# Interface edits in an antibody Fv against an Azospirillum ferredoxin-type protein

The starting design is an antibody Fv modelled against a 4Fe-4S ferredoxin-type domain-containing protein from Azospirillum, where it covers a surface made largely of loops.

Target: MAISRADLFRGRLRSESRPSEAPQALEARIGAACLSYTGTDCRMCGDHCDHGAIRFRPLGRGRWLPIVEEGGCTGCGDCAAVCPVKAVTMEPVAA

Starting design: VH: QVQLVQSGAEVKKPGASVKVSCKAFGYTDTGISIHWVRQAPGQGLEWVGWISLFSGYANYAQKFQGRVTMTRDTSISTAYMELSRLRSDDTAVYYCARRGGGYPALAIWGQGTMVTVSS VL: DIQMTQSPSSVSASVGDRVTIACRASESVRNFLNWYQQRPGKAPQLLIMAASYLQSGVPSRFSGSGSGTDFTLTINSLQPEDFATYYCQQTVSNPWTFGGGTKLEIK

Computed backbone of the complex, before any changes:
Amino acid sequence: MAISRADLFRGRLRSESRPSEAPQALEARIGAACLSYTGTDCRMCGDHCDHGAIRFRPLGRGRWLPIVEEGGCTGCGDCAAVCPVKAVTMEPVAA
Amino acid sequence: QVQLVQSGAEVKKPGASVKVSCKAFGYTDTGISIHWVRQAPGQGLEWVGWISLFSGYANYAQKFQGRVTMTRDTSISTAYMELSRLRSDDTAVYYCARRGGGYPALAIWGQGTMVTVSS
Amino acid sequence: DIQMTQSPSSVSASVGDRVTIACRASESVRNFLNWYQQRPGKAPQLLIMAASYLQSGVPSRFSGSGSGTDFTLTINSLQPEDFATYYCQQTVSNPWTFGGGTKLEIK
Repeated sequence: MAISRADLFRGRLRSESRPSEAPQALEARIGAACLSYTGTDCRMCGDHCDHGAIRFRPLGRGRWLPIVEEGGCTGCGDCAAVCPVKAVTMEPVAA
Repeated sequence: QVQLVQSGAEVKKPGASVKVSCKAFGYTDTGISIHWVRQAPGQGLEWVGWISLFSGYANYAQKFQGRVTMTRDTSISTAYMELSRLRSDDTAVYYCARRGGGYPALAIWGQGTMVTVSS
Repeated sequence: DIQMTQSPSSVSASVGDRVTIACRASESVRNFLNWYQQRPGKAPQLLIMAASYLQSGVPSRFSGSGSGTDFTLTINSLQPEDFATYYCQQTVSNPWTFGGGTKLEIK
């Protein structure tokens, strides 16, 4: 039987409303599909992060590496919502 | 267990700088950011900013931008907050704190460092 | 900046009383709302995170509720050790901001 990660992950997220359960801590991950990494000047995730948790490190030739600073990321998901290529995912924080 | 231990009280004159340290003890494998919060005598809590112990990246409340510098020394698991051009209304207890896990809440606090600025 | 307004600023109550403290945010903080207790001369201690989740070791007489902009901390059957100042805090955006505090005094 194959259970997708999305199904397992969704089941954990659906339990968040019960007051006796610990809230699921999430953090943003920015994957290889990010336009900034491939030379397009995209800053949508950084511009929509009200925490200042996303910074961009230059790679040269008009490319930038987006970095999520764990100390600033609250898991709100705003960056994932605005990414034009769905390069940003919200992942559980490892225990 | 995880503990944050801060440097001792400081008395400074206006115009000087102060540097407060915060040493982490125990396992701190996640949530490796240190937040700084201050409390003037008889007043509420005011967030100053945070620093990553891993990367050294810091983010400051706008009110302190230009006067605060946060640094760290990973070899001794210690964060620092330096506040420059001190004035009397900087008199406060300065706390370091961190998240207990990934959730954005300050579960672990240092004992506080009293900084007194007087002429 | 998101402003956090607590009411009342102080309250006097007797042991055994039920006390309710309100916290209002100037804009939605979703459920990114924490509560802290600070005893005189001590560092704050986290009581509740995510509006309603009690920290380990916090007595069940404490509870939190609310979402968005309006939040409540409730202490059922007040005990002498509950004499403290209580702060709400939002962590939905920087700067993280605290309410002005509510000082709970025992009659």

Numbering is sequential along each chain, and binder residues are marked heavy or light. Heavy W50, S55 and Y57 in CDR-H2 surround target E69, while heavy R99 in CDR-H3 hydrogen-bonds to the target backbone at E70, G71 and C73. Heavy Y103 and light M49, A50 and Y53 gather around target P23. CDR-L1 meets target T74, C76 and D78, and CDR-L3 reaches target D50 and H51.

All structures and outcomes here are computed rather than measured.

## 1. Light Y53K

With light Y53K, predicted binding is weaker than for the start, which remains the baseline. The CDR-L2 tyrosine lies against target loop residues E21, A22 and P23. A flexible lysine probably cannot replace the flat ring against proline, although the variant has no reliable pose to confirm this.

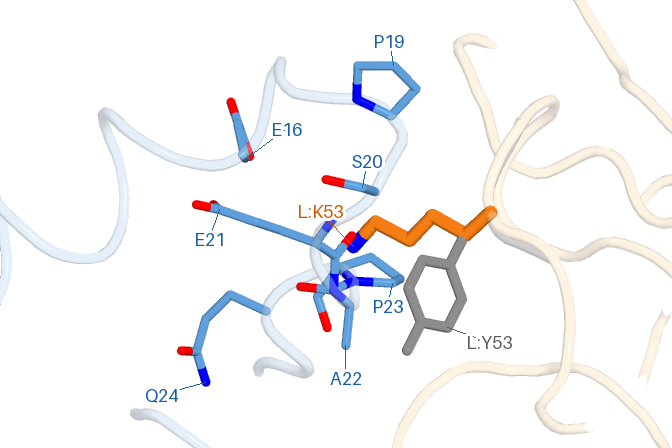
Light Y53K overlaid on the earlier pose near target E21, A22 and P23, with the old side chain gray, the new one orange and target residues blue. Only one of the repeated predictions is pictured each time, with dashes for its possible hydrogen bonds; only those that persist from model to model count as bonds in the text.

## 2. Heavy W50A/Y57E

Heavy W50A/Y57E is predicted to be damaging. The tryptophan covers target E69, G71 and G72, while the tyrosine contacts target R55 and E69 and hydrogen-bonds to the G52 backbone. The variant cannot be placed confidently, but lost aromatic surface and an acid near target E69 are both plausible costs.

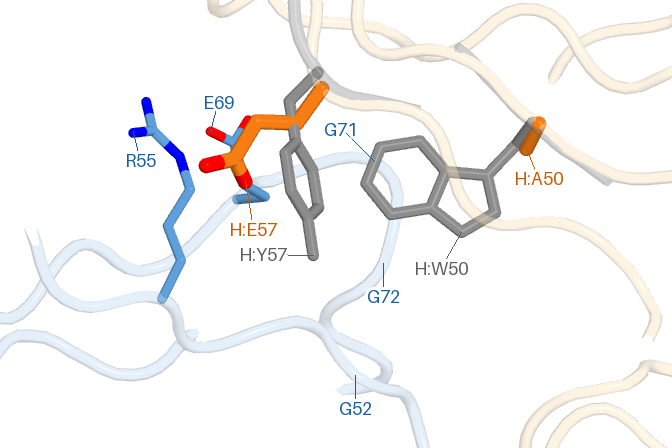
Heavy W50A/Y57E overlaid on the earlier pose, with target G52, R55, E69, G71 and G72.

## 3. Light T91F/S93K

Predicted affinity increases greatly with light T91F/S93K, which becomes the baseline. Both original CDR-L3 residues only graze the target. The phenylalanine now rests against target T74 and the lysine against target D50. Larger side chains seem to fill unused space, with the lysine's charge suiting an acidic neighbour, but their contributions are not separated.

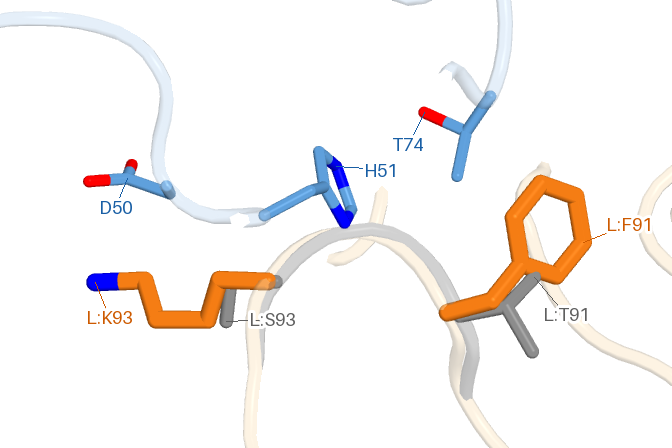
Light T91F/S93K beside target D50, H51 and T74, with the old binder overlaid on the new pose.

## 4. Light Y53K/K93S

Light Y53K/K93S is expected to be a much weaker binder than the baseline. It removes the ring lying on target E21 to P23 and reverts the lysine that reaches target D50. No dependable pose emerges, so the loss of support at two separate loops is an inference.

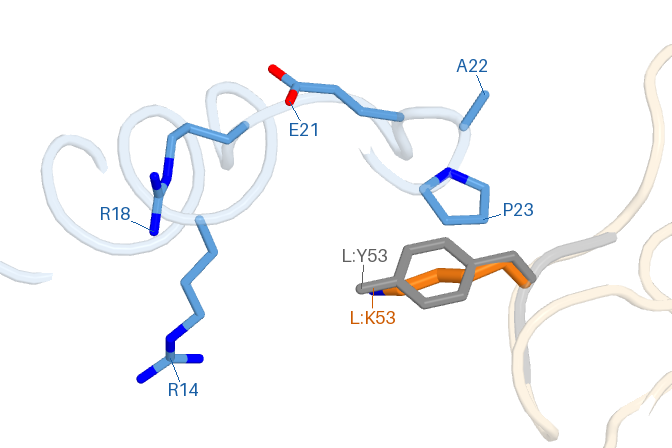
Light Y53K with target E21, A22 and P23.

## 5. Light Y53E/W96L

For light Y53E/W96L, predicted binding is far weaker. The glutamate replaces the ring on target P23 and could repel target E21. Light W96 only brushes target H51 and T74, though it may help shape CDR-L3. The variant's placement is too uncertain to test either idea.

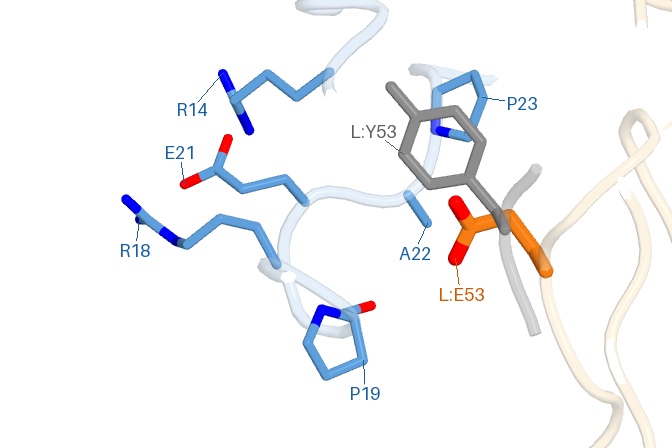
Light Y53E with target R18, E21, A22 and P23.

## 6. Heavy G31H/Y57D

Predicted affinity decreases with heavy G31H/Y57D. Heavy position 31, in CDR-H1, stays at the fringe near target E70. The aspartate forms a salt bridge with target R55, but loses the tyrosine's hydrogen bond to target G52 and sits close to the like-charged E69. These costs may outweigh the new bridge.

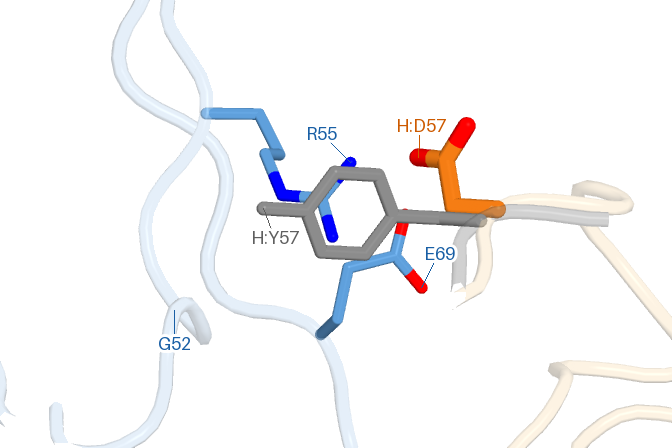
Heavy Y57D with target G52, R55 and E69.

## 7. Heavy S55F and light Y53M

Combining heavy S55F with light Y53M is predicted to be severely damaging. The first removes the hydroxyl that bonds to target E69, and the second replaces the ring on target E21 to P23. Added hydrophobicity apparently does not compensate, though the new contacts cannot be modelled reliably.

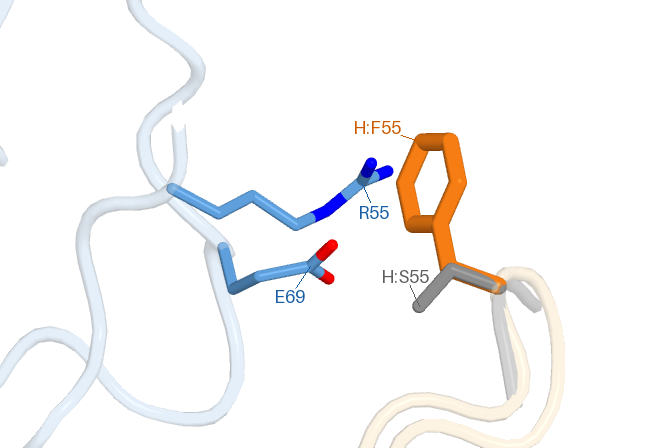
Heavy S55F overlaid on the earlier pose beside target R55 and E69.

## 8. Heavy Y57E and light F91L

Heavy Y57E with light F91L gives much weaker predicted binding. An acid again replaces the tyrosine beside target R55 and E69, and leucine replaces the ring against target T74. Charge repulsion and reduced packing are reasonable explanations, but there is no trustworthy pose to check them against.

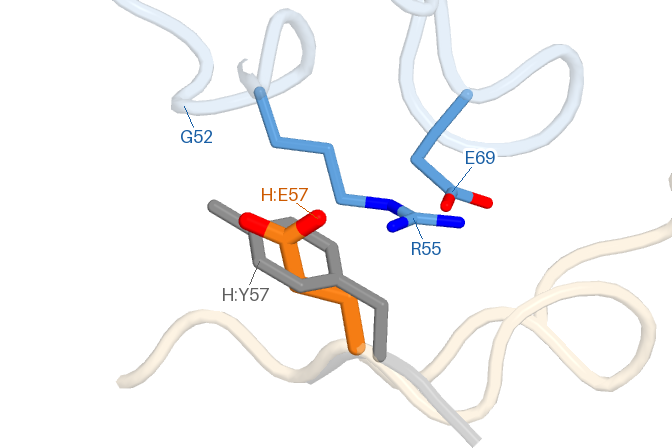
Heavy Y57E overlaid on the earlier pose beside target G52, R55 and E69.

## 9. Heavy S55P and light S52I

The variant with heavy S55P and light S52I is expected to be a weaker binder. Proline cannot donate the serine's hydrogen bond to target E69 and only skims that residue and target R55. Light position 52 makes no consistent target contact in either form, so the heavy edit is the likelier cause.

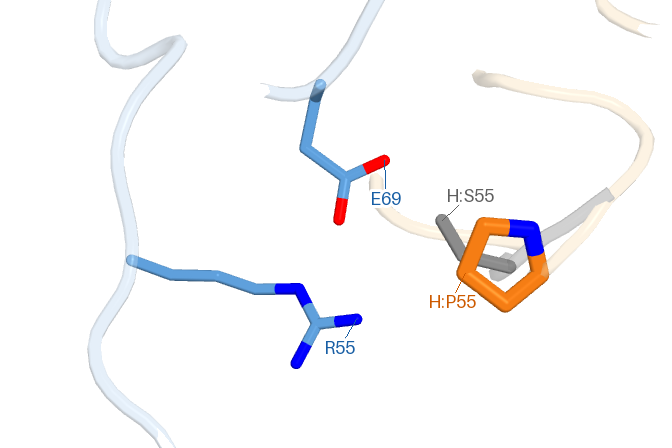
Heavy S55P with target R55 and E69.

## 10. Heavy S55F and light L54F

Predicted affinity decreases when heavy S55F accompanies light L54F. Heavy F55 leans on target E69 without the serine's hydrogen bond. Light position 54 trades a glancing contact with target P19 for packing against target R18, and the pose shifts. The added packing seems not to repay the lost polar contact.

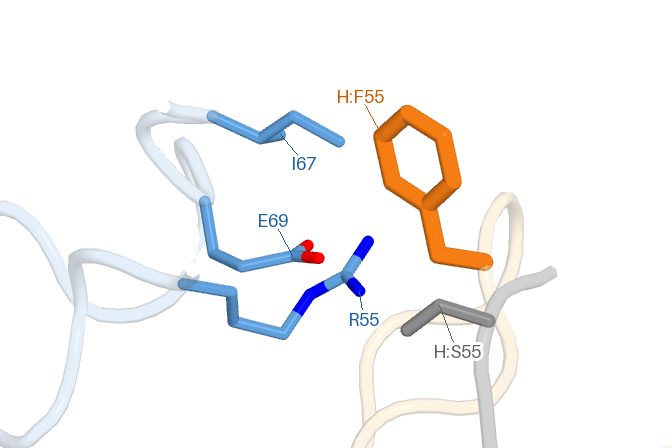
Heavy S55F with target R55, I67 and E69.

## 11. Light V92D

Light V92D is predicted to be advantageous and joins the baseline. This CDR-L3 position hydrogen-bonds to target H51 through its backbone both before and after. Nearby, light K93 gains a salt bridge with target D50, while light R30 and N94 lose hydrogen bonds to the backbones of target C76 and D50, respectively. These mixed changes do not clearly explain the gain.

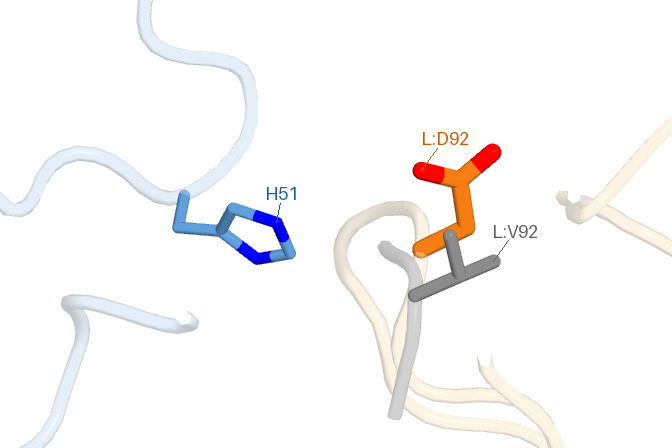
Light V92D with target H51.

## 12. Heavy S33G/Y57H

Predicted binding is stronger with heavy S33G/Y57H, and both edits enter the baseline. Glycine in CDR-H1 gives up a hydrogen bond to target G71. Histidine keeps the packing on target R55 and E69 and restores the bond to the G52 backbone, which the preceding baseline lacks.

Hydrogen bonds also appear between heavy W50 and target H51, heavy G102 and target A94, and light N94 and target D50. Light K93 loses its salt bridge to target D50, and light N94 its packing on target H51. The two smaller residues may let the loops settle more favorably, but neither can be credited alone.

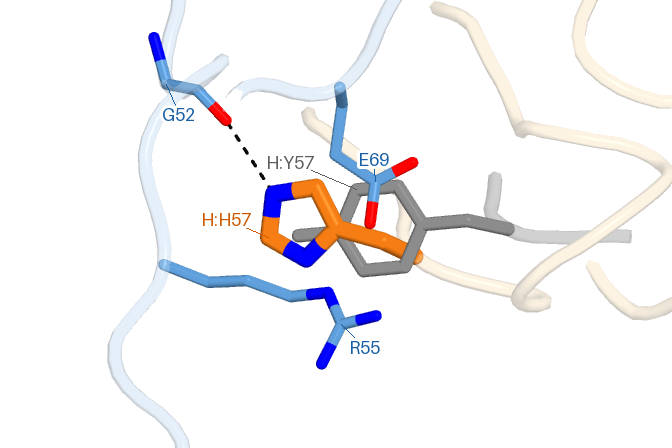
Heavy Y57H with target G52, R55 and E69.

## 13. Light N94L

With light N94L, predicted affinity decreases. The leucine still bonds to target D50 through its backbone, but its packing moves to target H51. Heavy W50 loses its bond to target H51 and its packing on E69, and the heavy G102 bond to target A94 disappears. Leucine may therefore disturb the fit across both chains.

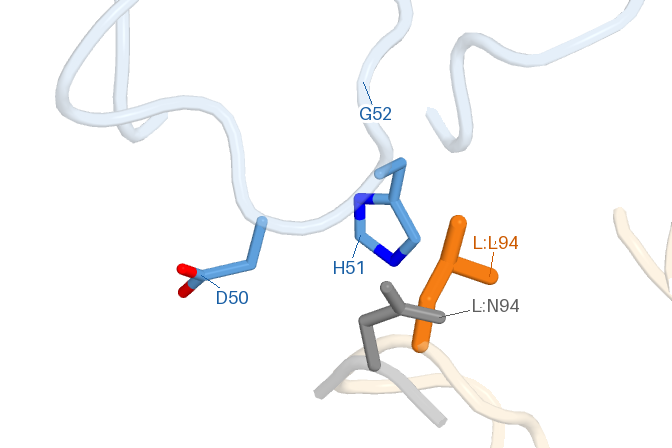
Light N94L with target D50, H51 and G52.

## 14. Heavy H57D

Heavy H57D is predicted to be highly damaging. Aspartate pairs with target R55 but loses the bond to target G52 and brings negative charge close to E69. The heavy W50, heavy G102 and light N94 bonds gained in trial 12 also vanish, although heavy S52 now bonds to target E69 and light K93 pairs with target D50. This single edit suggests that an acid suits the site poorly despite the nearby arginine.

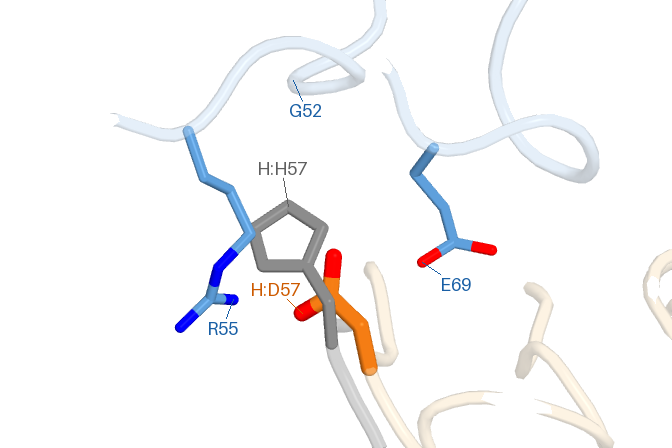
Heavy H57D with target G52, R55 and E69.

## 15. Heavy W50T/N59Q

Heavy W50T/N59Q is expected to be a weaker binder. The tryptophan spans target A53, E69, G71 and G72 and bonds to the H51 backbone, whereas threonine scarcely reaches G71. Heavy H57 and G102 also lose hydrogen bonds. New glutamine packing on target G52 and rearranged CDR-L3 polar contacts apparently cannot make up for these losses.

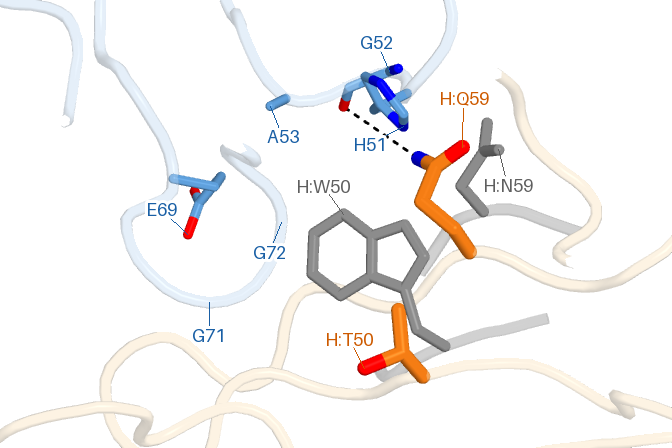
Heavy W50T/N59Q with target H51, G52, A53, E69, G71 and G72.

## 16. Heavy G33T/Y103T

Predicted binding is far weaker with heavy G33T/Y103T. Heavy T33 touches target G71 and bonds to its backbone, while heavy W50 loses its packing there, possibly through crowding. In CDR-H3, threonine retains little of the tyrosine's contact with target P23 and A25, and heavy G102 loses its bond to target A94. Either edit could contribute.

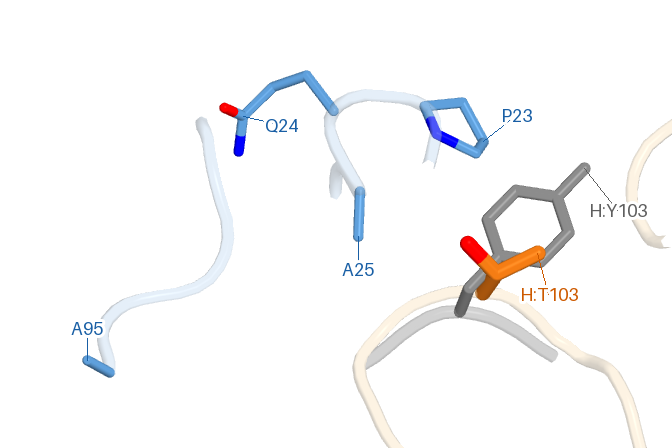
Heavy Y103T with target P23, Q24, A25 and A95.

## The best design and what the target favors

The best design is the baseline from trial 12, carrying heavy S33G/Y57H and light T91F/V92D/S93K. Its interface is modelled with confidence, and its predicted binding is far stronger than that of the start.

Final design: VH: QVQLVQSGAEVKKPGASVKVSCKAFGYTDTGIGIHWVRQAPGQGLEWVGWISLFSGHANYAQKFQGRVTMTRDTSISTAYMELSRLRSDDTAVYYCARRGGGYPALAIWGQGTMVTVSS VL: DIQMTQSPSSVSASVGDRVTIACRASESVRNFLNWYQQRPGKAPQLLIMAASYLQSGVPSRFSGSGSGTDFTLTINSLQPEDFATYYCQQFDKNPWTFGGGTKLEIK

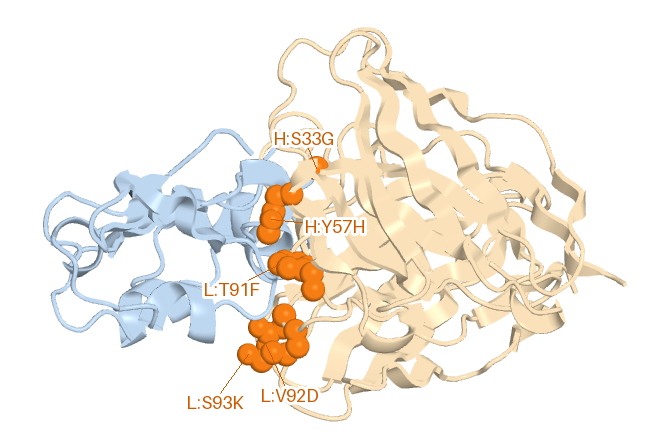
The whole final complex, with the target pale blue, the binder pale orange and side chains that differ from the start as orange spheres.

Around target E69, the predictions favor a broad aromatic at heavy 50, a small hydrogen-bond donor at heavy 55, and a ring at heavy 57 that can bond to the target G52 backbone. Histidine fills that last role, alongside glycine at heavy 33. Target P23 is best served by tyrosines at light 53 and heavy 103. In CDR-L3, the favored set is light F91 against target T74, followed by the polar light D92, K93 and N94 along target D50 and H51, with the lysine also pairing with target D78. Heavy R99 and G102 bond to the target backbone and light R30 pairs with target D78, though no trial varies them.

The predictions disfavor acids at heavy 57, lysine at light 53 and leucine at light 94, each supported by a single-edit trial. Paired edits also argue, less directly, against stripping the other interface rings or replacing the heavy 55 hydroxyl with a nonpolar side chain.